# Designing a minibinder for glycine cleavage system H protein

How does a small protein grip a surface that mixes exposed strand backbone, small hydrophobic side chains and acidic groups? Water already satisfies the polar atoms there, so a binder has to compensate for any water it displaces. That is the problem this site on the bacterial glycine cleavage system H protein poses for a 68-residue minibinder.

Target sequence: MSQTRFTEDHEWIKTEGDGPATVGITPYAAEQLGDVVFVELPEVGKSFKKGDEIAVVESVKAASEIYAPVSGKVVEVNGALEDAPGKVNEDAHGAGWFFKLEVADASELDALMDEAAYQKHVD

Starting binder: MRPIVEMEVDKRRHVFIATLFNPDGTTEEYVVSLDDPGIEDKIRAAARRHRQDPERVAEVLRYQLAAN

Predicted structure:
Amino acid sequence: MSQTRFTEDHEWIKTEGDGPATVGITPYAAEQLGDVVFVELPEVGKSFKKGDEIAVVESVKAASEIYAPVSGKVVEVNGALEDAPGKVNEDAHGAGWFFKLEVADASELDALMDEAAYQKHVD
Amino acid sequence: MRPIVEMEVDKRRHVFIATLFNPDGTTEEYVVSLDDPGIEDKIRAAARRHRQDPERVAEVLRYQLAAN
């Protein structure tokens, strides 16, 4: 069963059954940034607490910090963004994913917005 | 994501404009002439004042200058 949750800071996190959760930024966030030219991804194997700085995104006009949407351990990063960071703009929920987390505390997911709440947040 | 810096070039005024974000989300705007030979040093100093990484902020500046 797949579920996507959102932070107020425009991160999405998608869970699929028992596997790791995938994290990225929303199309809204990518549009506000402009053309993404570089991403700084976390080290695989490192653990983070909810709200820790975990990644950086840089565009032609801006730089922003990405914060861990939930506590967890990084199990995978999207290496394709090293050569093709524009995937963040082109396919924010798909090929533009940033990293995958082994979620430490599943209850932290329940505190995040569902899609309907997120759409209201960005209206 | 939370902003570190936002930048633009205003060609009419011949200036570079950077908005630096503090960790608490408050901001300060810096307006620097495009002809200023110290523009990178000034923007790096601004980043330090706002407790942001000066190398990261300088990278955005250099991209902006190369694009304009």
């Amino acid at each position: 069963m797949s579920q996507t949750r959102f932070t107020e800071d425009h991160e999405w996190i998608k869970t699929e059954g028992d596997g790791p959760a995938t994290v990225g930024i929303t199309p809204y966030a990518a549009e506000q940034l402009g053309d993404v030219v570089f991403v700084e991804l976390p080290e695989v194997g490192k653990s983070f607490k909810k709200g820790d700085e975990i990644a950086v995104v840089e565009s032609v006009k801006a730089a922003s910090e990405i914060y861990a949407p939930v506590s967890g351990k990084v199990v995978e990063v999207n290496g394709a963004l090293e050569d093709a960071p524009g995937k963040v703009n082109e396919d924010a929920h798909g090929a533009g994913w940033f990293f995958k987390l082994e979620v430490a505390d599943a209850s932290e997911l329940d505190a995040l917005m569902d899609e309907a709440a997120y759409q209201k947040h960005v209206d | 994501m939370r902003p570190i810096v936002e930048m633009e070039v205003d060609k009419r005024r011949h200036v570079f404009i950077a908005t630096l974000f503090n960790p608490d989300g408050t901001t300060e705007e810096y307006v620097v002439s495009l002809d200023d030979p110290g523009i990178e040093d000034k923007i790096r100093a601004a980043a330090r004042r706002h407790r942001q990484d000066p190398e990261r902020v300088a990278e955005v500046l250099r991209y902006q200058l190369a694009a304009n």

Every structure here is modelled, and every verdict on binding comes from a predicted interface score, not a measurement.

The binder's opening residues and first strand run alongside the target strand containing Ala63 and Glu65, while its second helix lies across target Glu58, Val60 and Lys61. Substitutions always refer to the binder, and each variant is made from, and compared with, the best design so far.

## 1. Val5 and Tyr63

Q: What happens when Val5 to Ile is combined with Tyr63 to Val?

A: Predicted binding is far weaker. In the first strand, Ile5 keeps the backbone hydrogen bond to target Ala63. On the second helix, Val63 still touches target Val60 but loses target Val37, and binder Gln64 loses its hydrogen bond to the target backbone. The missing ring is a plausible cause, though the substitutions are not separated here.

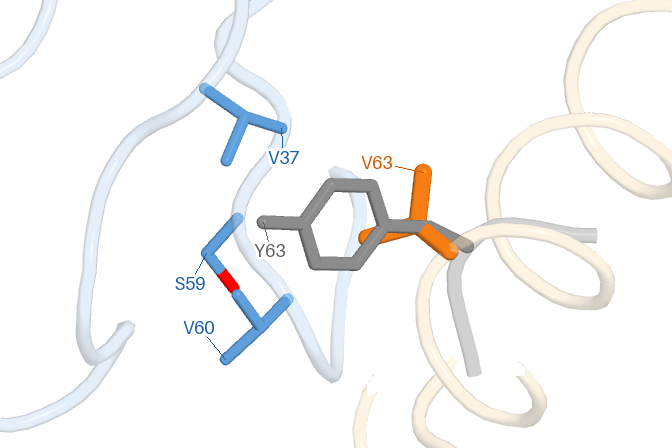
Tyr63 to Val near target Val37, Ser59 and Val60, with the old side chain gray, the new one orange and target residues blue. These views use one predicted model apiece and draw its polar contacts as dashes; the discussion ignores those that don't recur across predictions.

## 2. Arg2 and Ile4

Q: How do Arg2 to Met and Ile4 to Val fare together?

A: The pair underperforms in silico. Both strand positions keep their backbone hydrogen bonds, and Val4 touches the same neighbours as before. Met2 stays against target Tyr67 but loses the salt bridge and packing with target Asp9, which may account for the decline.

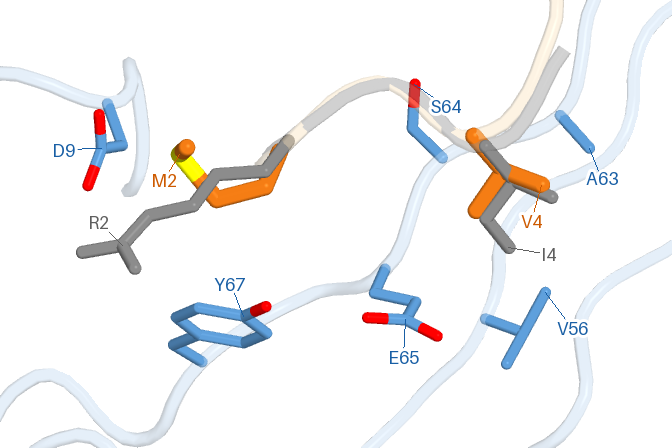
Arg2 to Met and Ile4 to Val, with target Asp9, Ala63, Ser64, Glu65 and Tyr67.

## 3. Ile4 and Tyr63

Q: What about Ile4 to Thr with Tyr63 to Phe?

A: This variant is inferior by the score. Phe63 preserves the ring's contacts. Thr4 adds a hydrogen bond to the backbone of target Ala63 but stops packing against target Ala63 and Ser64, and binder Arg56 loses its salt bridge to target Glu58. Position 4 may prefer hydrophobic bulk, but either substitution could be responsible.

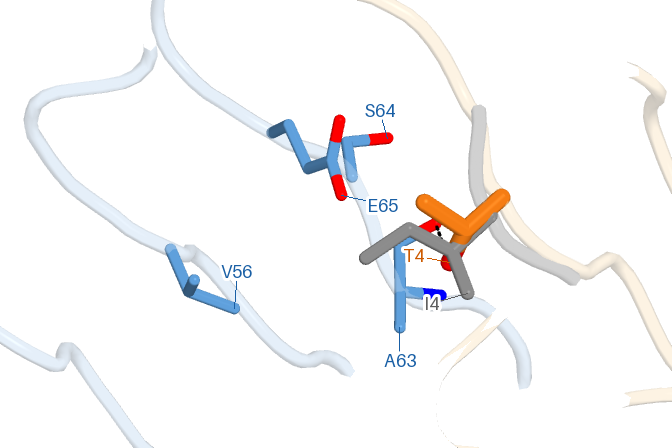
Ile4 to Thr, with target Val56, Ala63, Ser64 and Glu65.

## 4. Glu59

Q: What does Glu59 to His do?

A: Predicted binding is about the same, so the substitution is not kept. On the second helix, Glu59 sits near another negative charge, target Glu58. Histidine replaces that pairing with a hydrogen bond, but a mostly neutral partner is apparently not enough to matter.

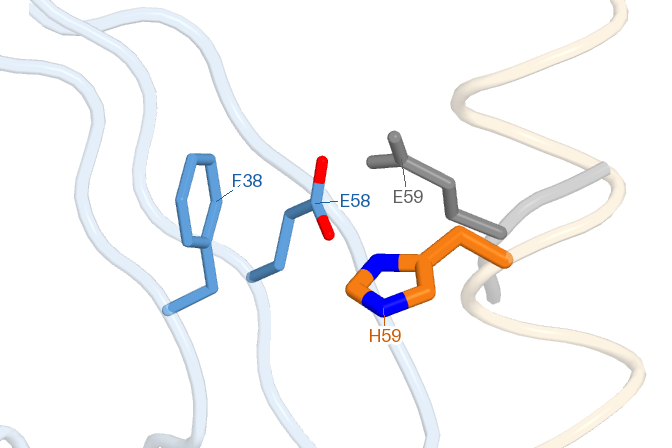
Glu59 to His, with target Phe38 and Glu58.

## 5. Tyr63

Q: How does Tyr63 to Thr fare?

A: It is predicted to weaken binding. Threonine touches target Val60 but not target Val37, and binder Gln64 again loses its hydrogen bond to the backbone of target Val60. With no other substitution involved, this suggests that a short, branched side chain cannot span the patch the ring covers.

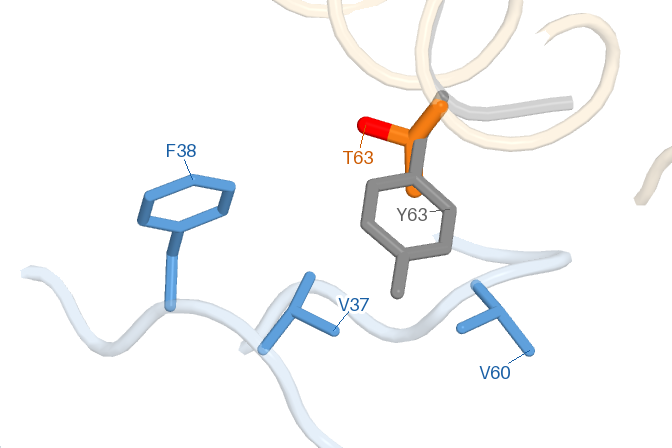
Tyr63 to Thr, with target Val37, Phe38 and Val60.

## 6. Gln52

Q: What follows from Gln52 to Leu?

A: The variant is far less likely to bind, by the model. Gln52, in a loop, only grazes target Glu65, and leucine makes no lasting contact. That small difference hardly explains the drop. The effect may be indirect, since binder Arg56 also loses its contacts with target Glu40 and Val56.

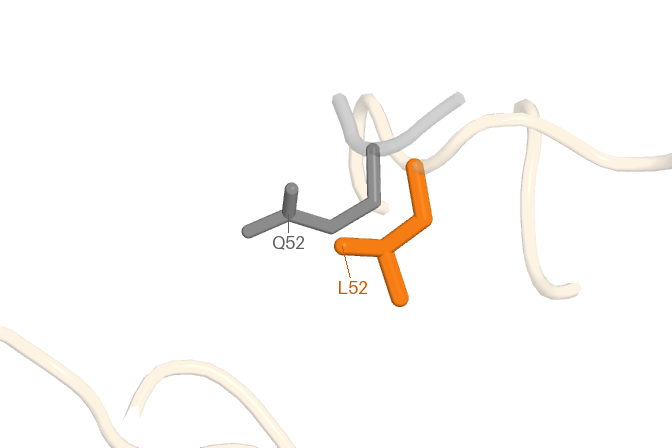
Gln52 to Leu, with the old binder overlaid on the new pose and no target residue close enough to draw.

## 7. Arg56 and Tyr63

Q: What comes of Arg56 to Met plus Tyr63 to His?

A: Predicted binding is weaker. On the second helix, Arg56 forms salt bridges with target Glu40 and Glu58 and rests against target Val56, whereas uncharged methionine touches only target Ala63. His63 keeps target Val37 but loses target Val60. Either loss could contribute.

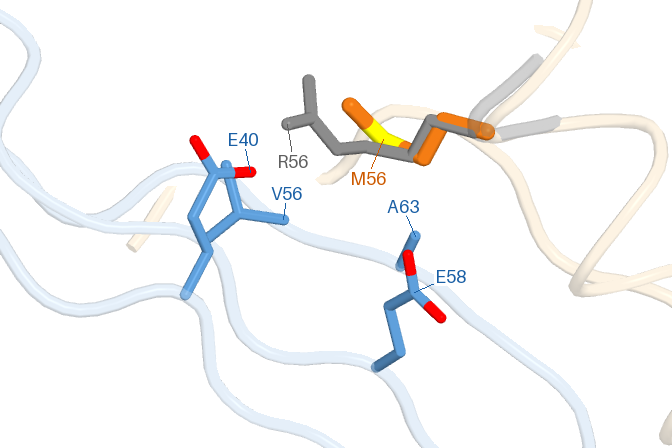
Arg56 to Met, with target Glu40, Val56, Glu58 and Ala63.

## 8. Gln64 and Asn68

Q: How do Gln64 to Phe and Asn68 to Gln fare together?

A: They outperform the starting design in silico, and both are carried forward. Phe64 gives up a hydrogen bond to the backbone of target Val60 and lies against that residue and target Lys61. Binder Val60 also gains contact with target Glu58. Position 68 has no steady contact before or after, so the ring's hydrophobic packing is a plausible explanation, though no variant isolates it.

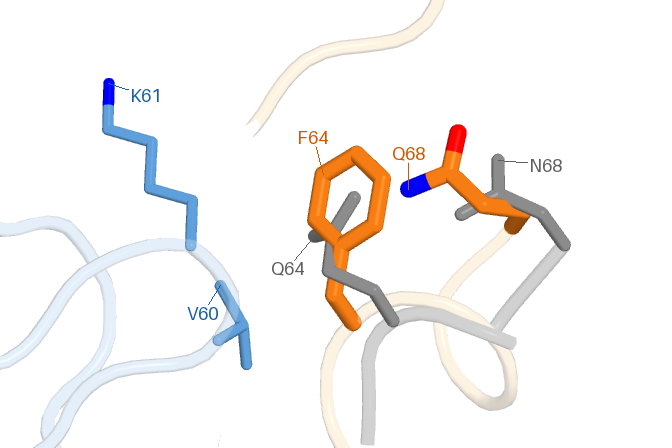
Gln64 to Phe and Asn68 to Gln, with target Val60 and Lys61.

## 9. Glu59

Q: What does Glu59 to Arg do?

A: It is predicted to strengthen binding and joins the best design so far. The like-charge pairing with target Glu58 becomes a salt bridge. Since histidine's hydrogen bond makes no clear difference, the benefit probably comes from arginine's full positive charge.

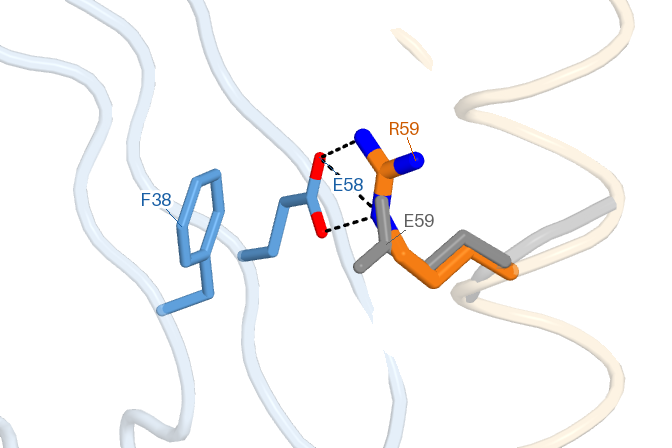
Glu59 to Arg, with target Phe38 and Glu58.

## 10. Gln52

Q: What about Gln52 to Trp?

A: The variant is inferior by the score. Tryptophan lies against target Glu65, which glutamine only brushes. Covering a carboxylate without offering it a countercharge may cost more than the added contact returns.

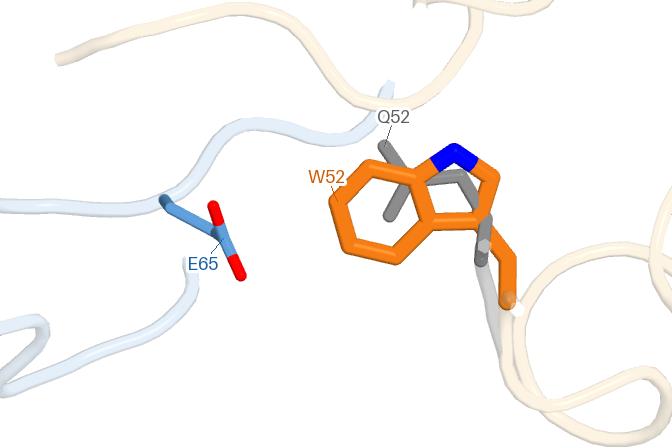
Gln52 to Trp, with target Glu65.

## 11. Glu28

Q: What happens with Glu28 to Ala?

A: The score is essentially unchanged, and Glu28 stays. Neither side chain at this third-strand position makes steady contact with the target. The salt bridge between binder Arg2 and target Asp9 disappears too, which cautions against treating that bridge as indispensable.

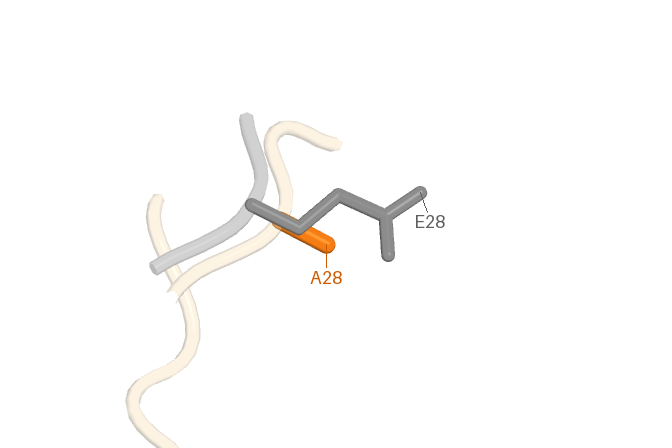
Glu28 to Ala, with no target residue near enough to show.

## 12. Arg56

Q: How does Arg56 to Trp fare?

A: It underperforms by a wide margin in silico. Tryptophan hydrogen-bonds to the backbone of target Ser59 and touches target Ala62 and Ala63, but the salt bridges to target Glu40 and Glu58 are gone. Binder Arg59 loses its bridge as well. As with methionine, new packing seems a poor replacement for charge pairing.

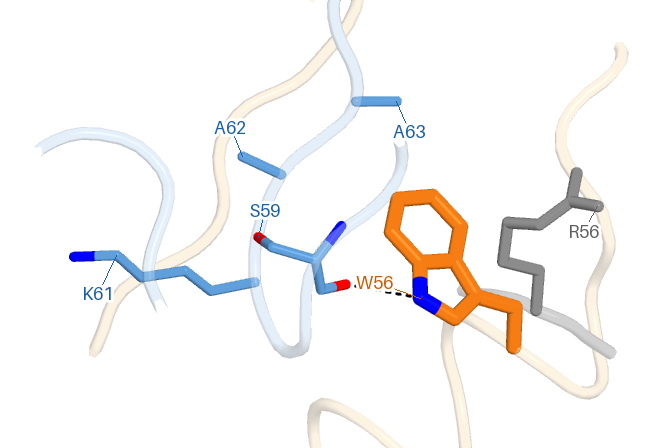
Arg56 to Trp, with the old binder overlaid on the new pose beside target Ser59, Lys61, Ala62 and Ala63.

## 13. Arg2

Q: What follows from Arg2 to Glu?

A: The variant is less likely to bind, by the model. Like methionine, glutamate keeps the backbone hydrogen bond to target Glu65 and the contact with target Tyr67, but loses target Asp9 entirely. A negative side chain probably suits these acidic surroundings poorly.

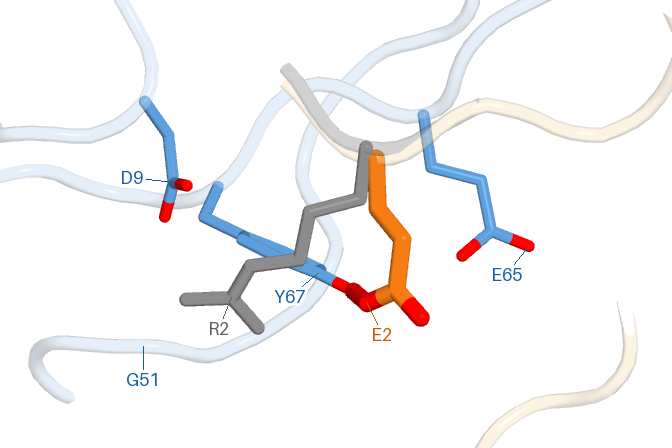
Arg2 to Glu, with target Asp9, Gly51, Glu65 and Tyr67.

## 14. Ala67

Q: What does Ala67 to His do?

A: Predicted binding holds about level, and alanine stays. At the end of the second helix, histidine turns a glancing touch on target Val60 into fuller packing. Extra contact at this edge appears to add little.

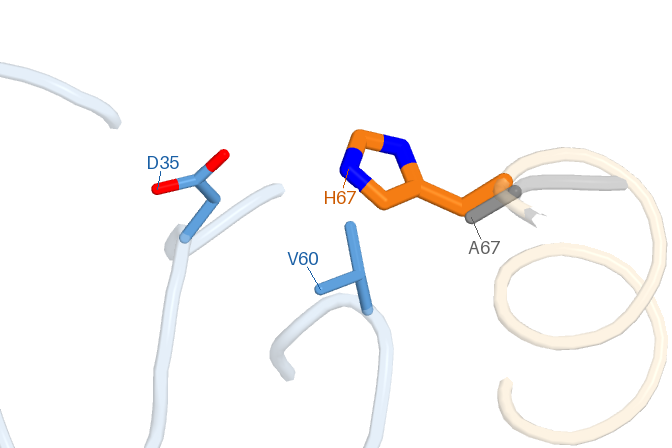
Ala67 to His, with target Asp35 and Val60.

## 15. Arg2

Q: What about Arg2 to Pro?

A: It is predicted to weaken binding sharply. Contacts with target Glu65 and Tyr67 survive, but those with target Asp9 vanish, and binder Met1 loses its backbone hydrogen bond to target Glu11 while gaining contact with target Val57. Proline's rigid ring may displace the start of the chain, adding to the cost of losing arginine.

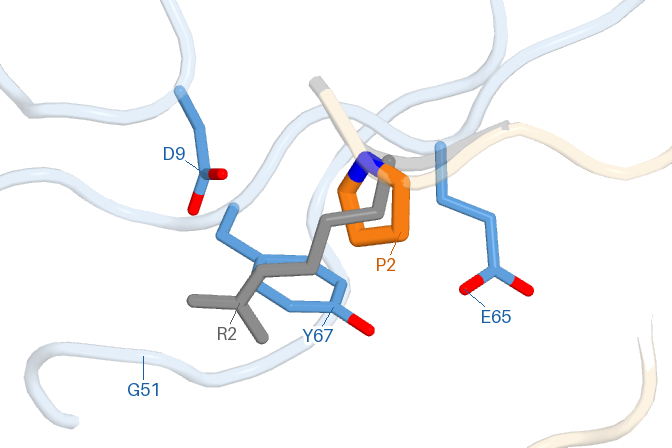
Arg2 to Pro, with target Asp9, Gly51, Glu65 and Tyr67.

## 16. Arg59

Q: What comes of Arg59 to Phe?

A: The result is far inferior by the score. The ring settles against target Phe38 and Glu58 but cannot form arginine's salt bridge, and binder Arg56 stops packing against target Glu58. This fits the idea that position 59 benefits from positive charge more than from bulk.

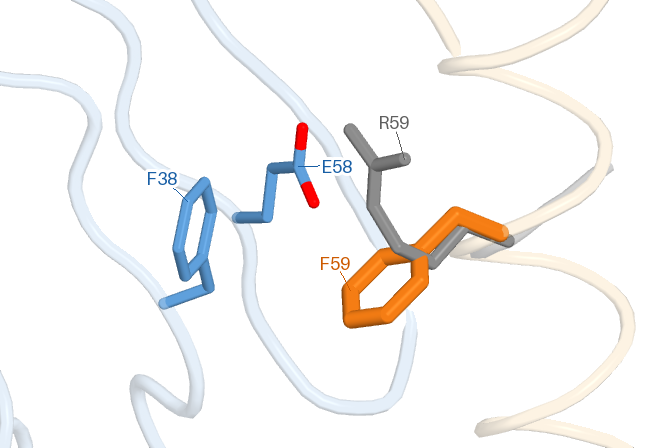
Arg59 to Phe, with target Phe38 and Glu58.

## 17. Gln52

Q: How does Gln52 to Arg fare?

A: Predicted binding is stronger, and the substitution is carried forward. A marginal contact with target Glu65 becomes a salt bridge. Leucine and tryptophan both underperform here in silico, so the gain likely reflects charge pairing rather than size.

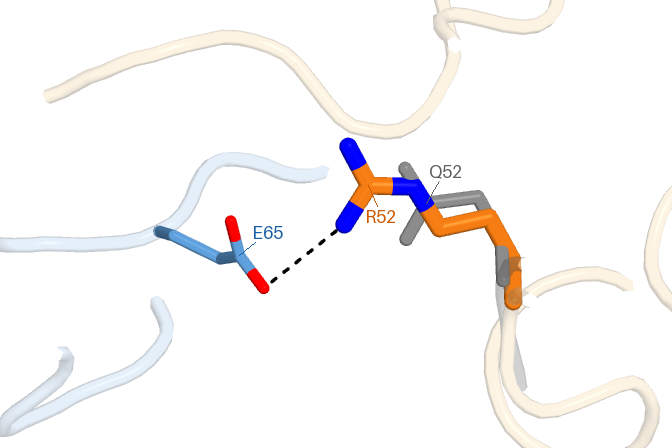
Gln52 to Arg, with target Glu65.

## 18. Pro3

Q: What happens with Pro3 to Leu?

A: The two are comparable by the score, so proline remains. At this first-strand position, proline only skims target Ala63 and Ser64. Leucine adds an equally faint touch on target Ala62, apparently too little to matter.

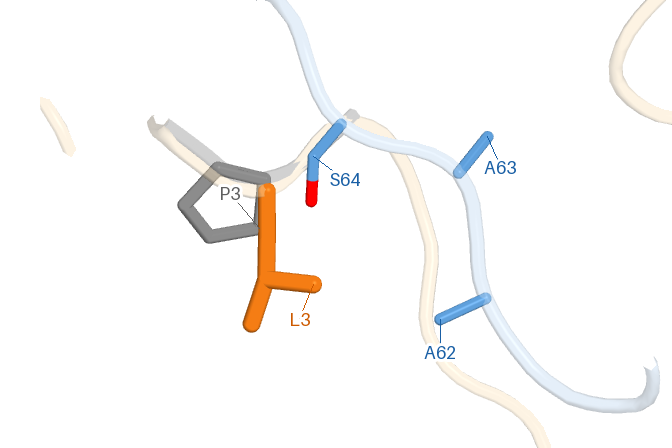
Pro3 to Leu, with target Ala62, Ala63 and Ser64.

## 19. Val60

Q: What does Val60 to Ala do?

A: It underperforms in silico. Binder Val60, on the second helix, fits against target Glu58 and Ala62, while alanine scarcely reaches the surface. Binder Arg56 and Tyr63 lose polar contacts with target Glu58, although binder Arg59 gains a salt bridge to target Glu40. Valine's bulk may help hold its neighbours in place.

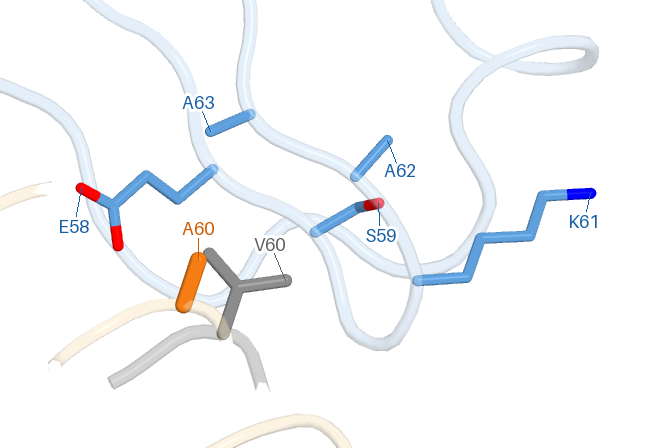
Val60 to Ala, with target Glu58, Ser59, Lys61, Ala62 and Ala63.

## The resulting design

The best design overall is variant 17, which carries Gln52 to Arg, Glu59 to Arg, Gln64 to Phe and Asn68 to Gln. It is far superior to the start by the score, and its interface is predicted with confidence.

Final binder: MRPIVEMEVDKRRHVFIATLFNPDGTTEEYVVSLDDPGIEDKIRAAARRHRRDPERVARVLRYFLAAQ

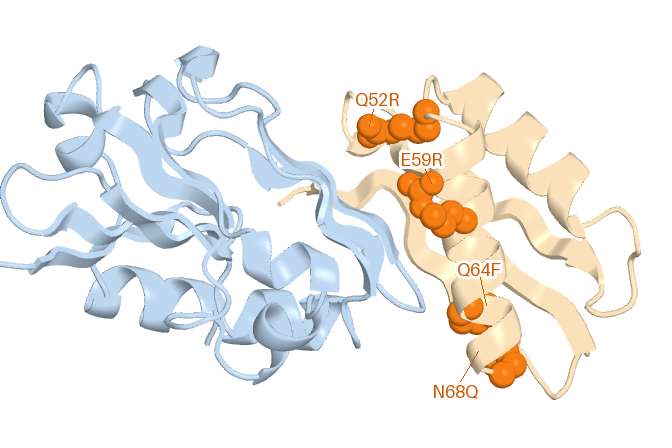
The whole final complex, with the target pale blue, the binder pale orange and side chains that differ from the start as orange spheres.

## What this target wants

The predictions favor a binder that pairs with the target's exposed strand and meets its acidic residues with positive charge. Binder Met1, Arg2, Ile4, Val5 and Met7 supply the backbone hydrogen bonds. Arginine is the preferred side chain among those tried at binder position 2, beside target Asp9; at 52, beside target Glu65; at 56, between target Glu40 and Glu58; and at 59, beside target Glu58.

They also favor hydrophobic bulk along the binder's second helix: valine at 60, tyrosine at 63 reaching target Val37, and probably phenylalanine at 64 over target Val60 and Lys61. Binder Ile4 looks worth keeping, though it is only tested alongside other substitutions.

The predictions disfavor hydrophobic replacements facing the target's carboxylates, proline or glutamate at binder position 2, and smaller side chains at binder positions 60 and 63. The substitutions tried at binder positions 3, 28 and 67 make little predicted difference.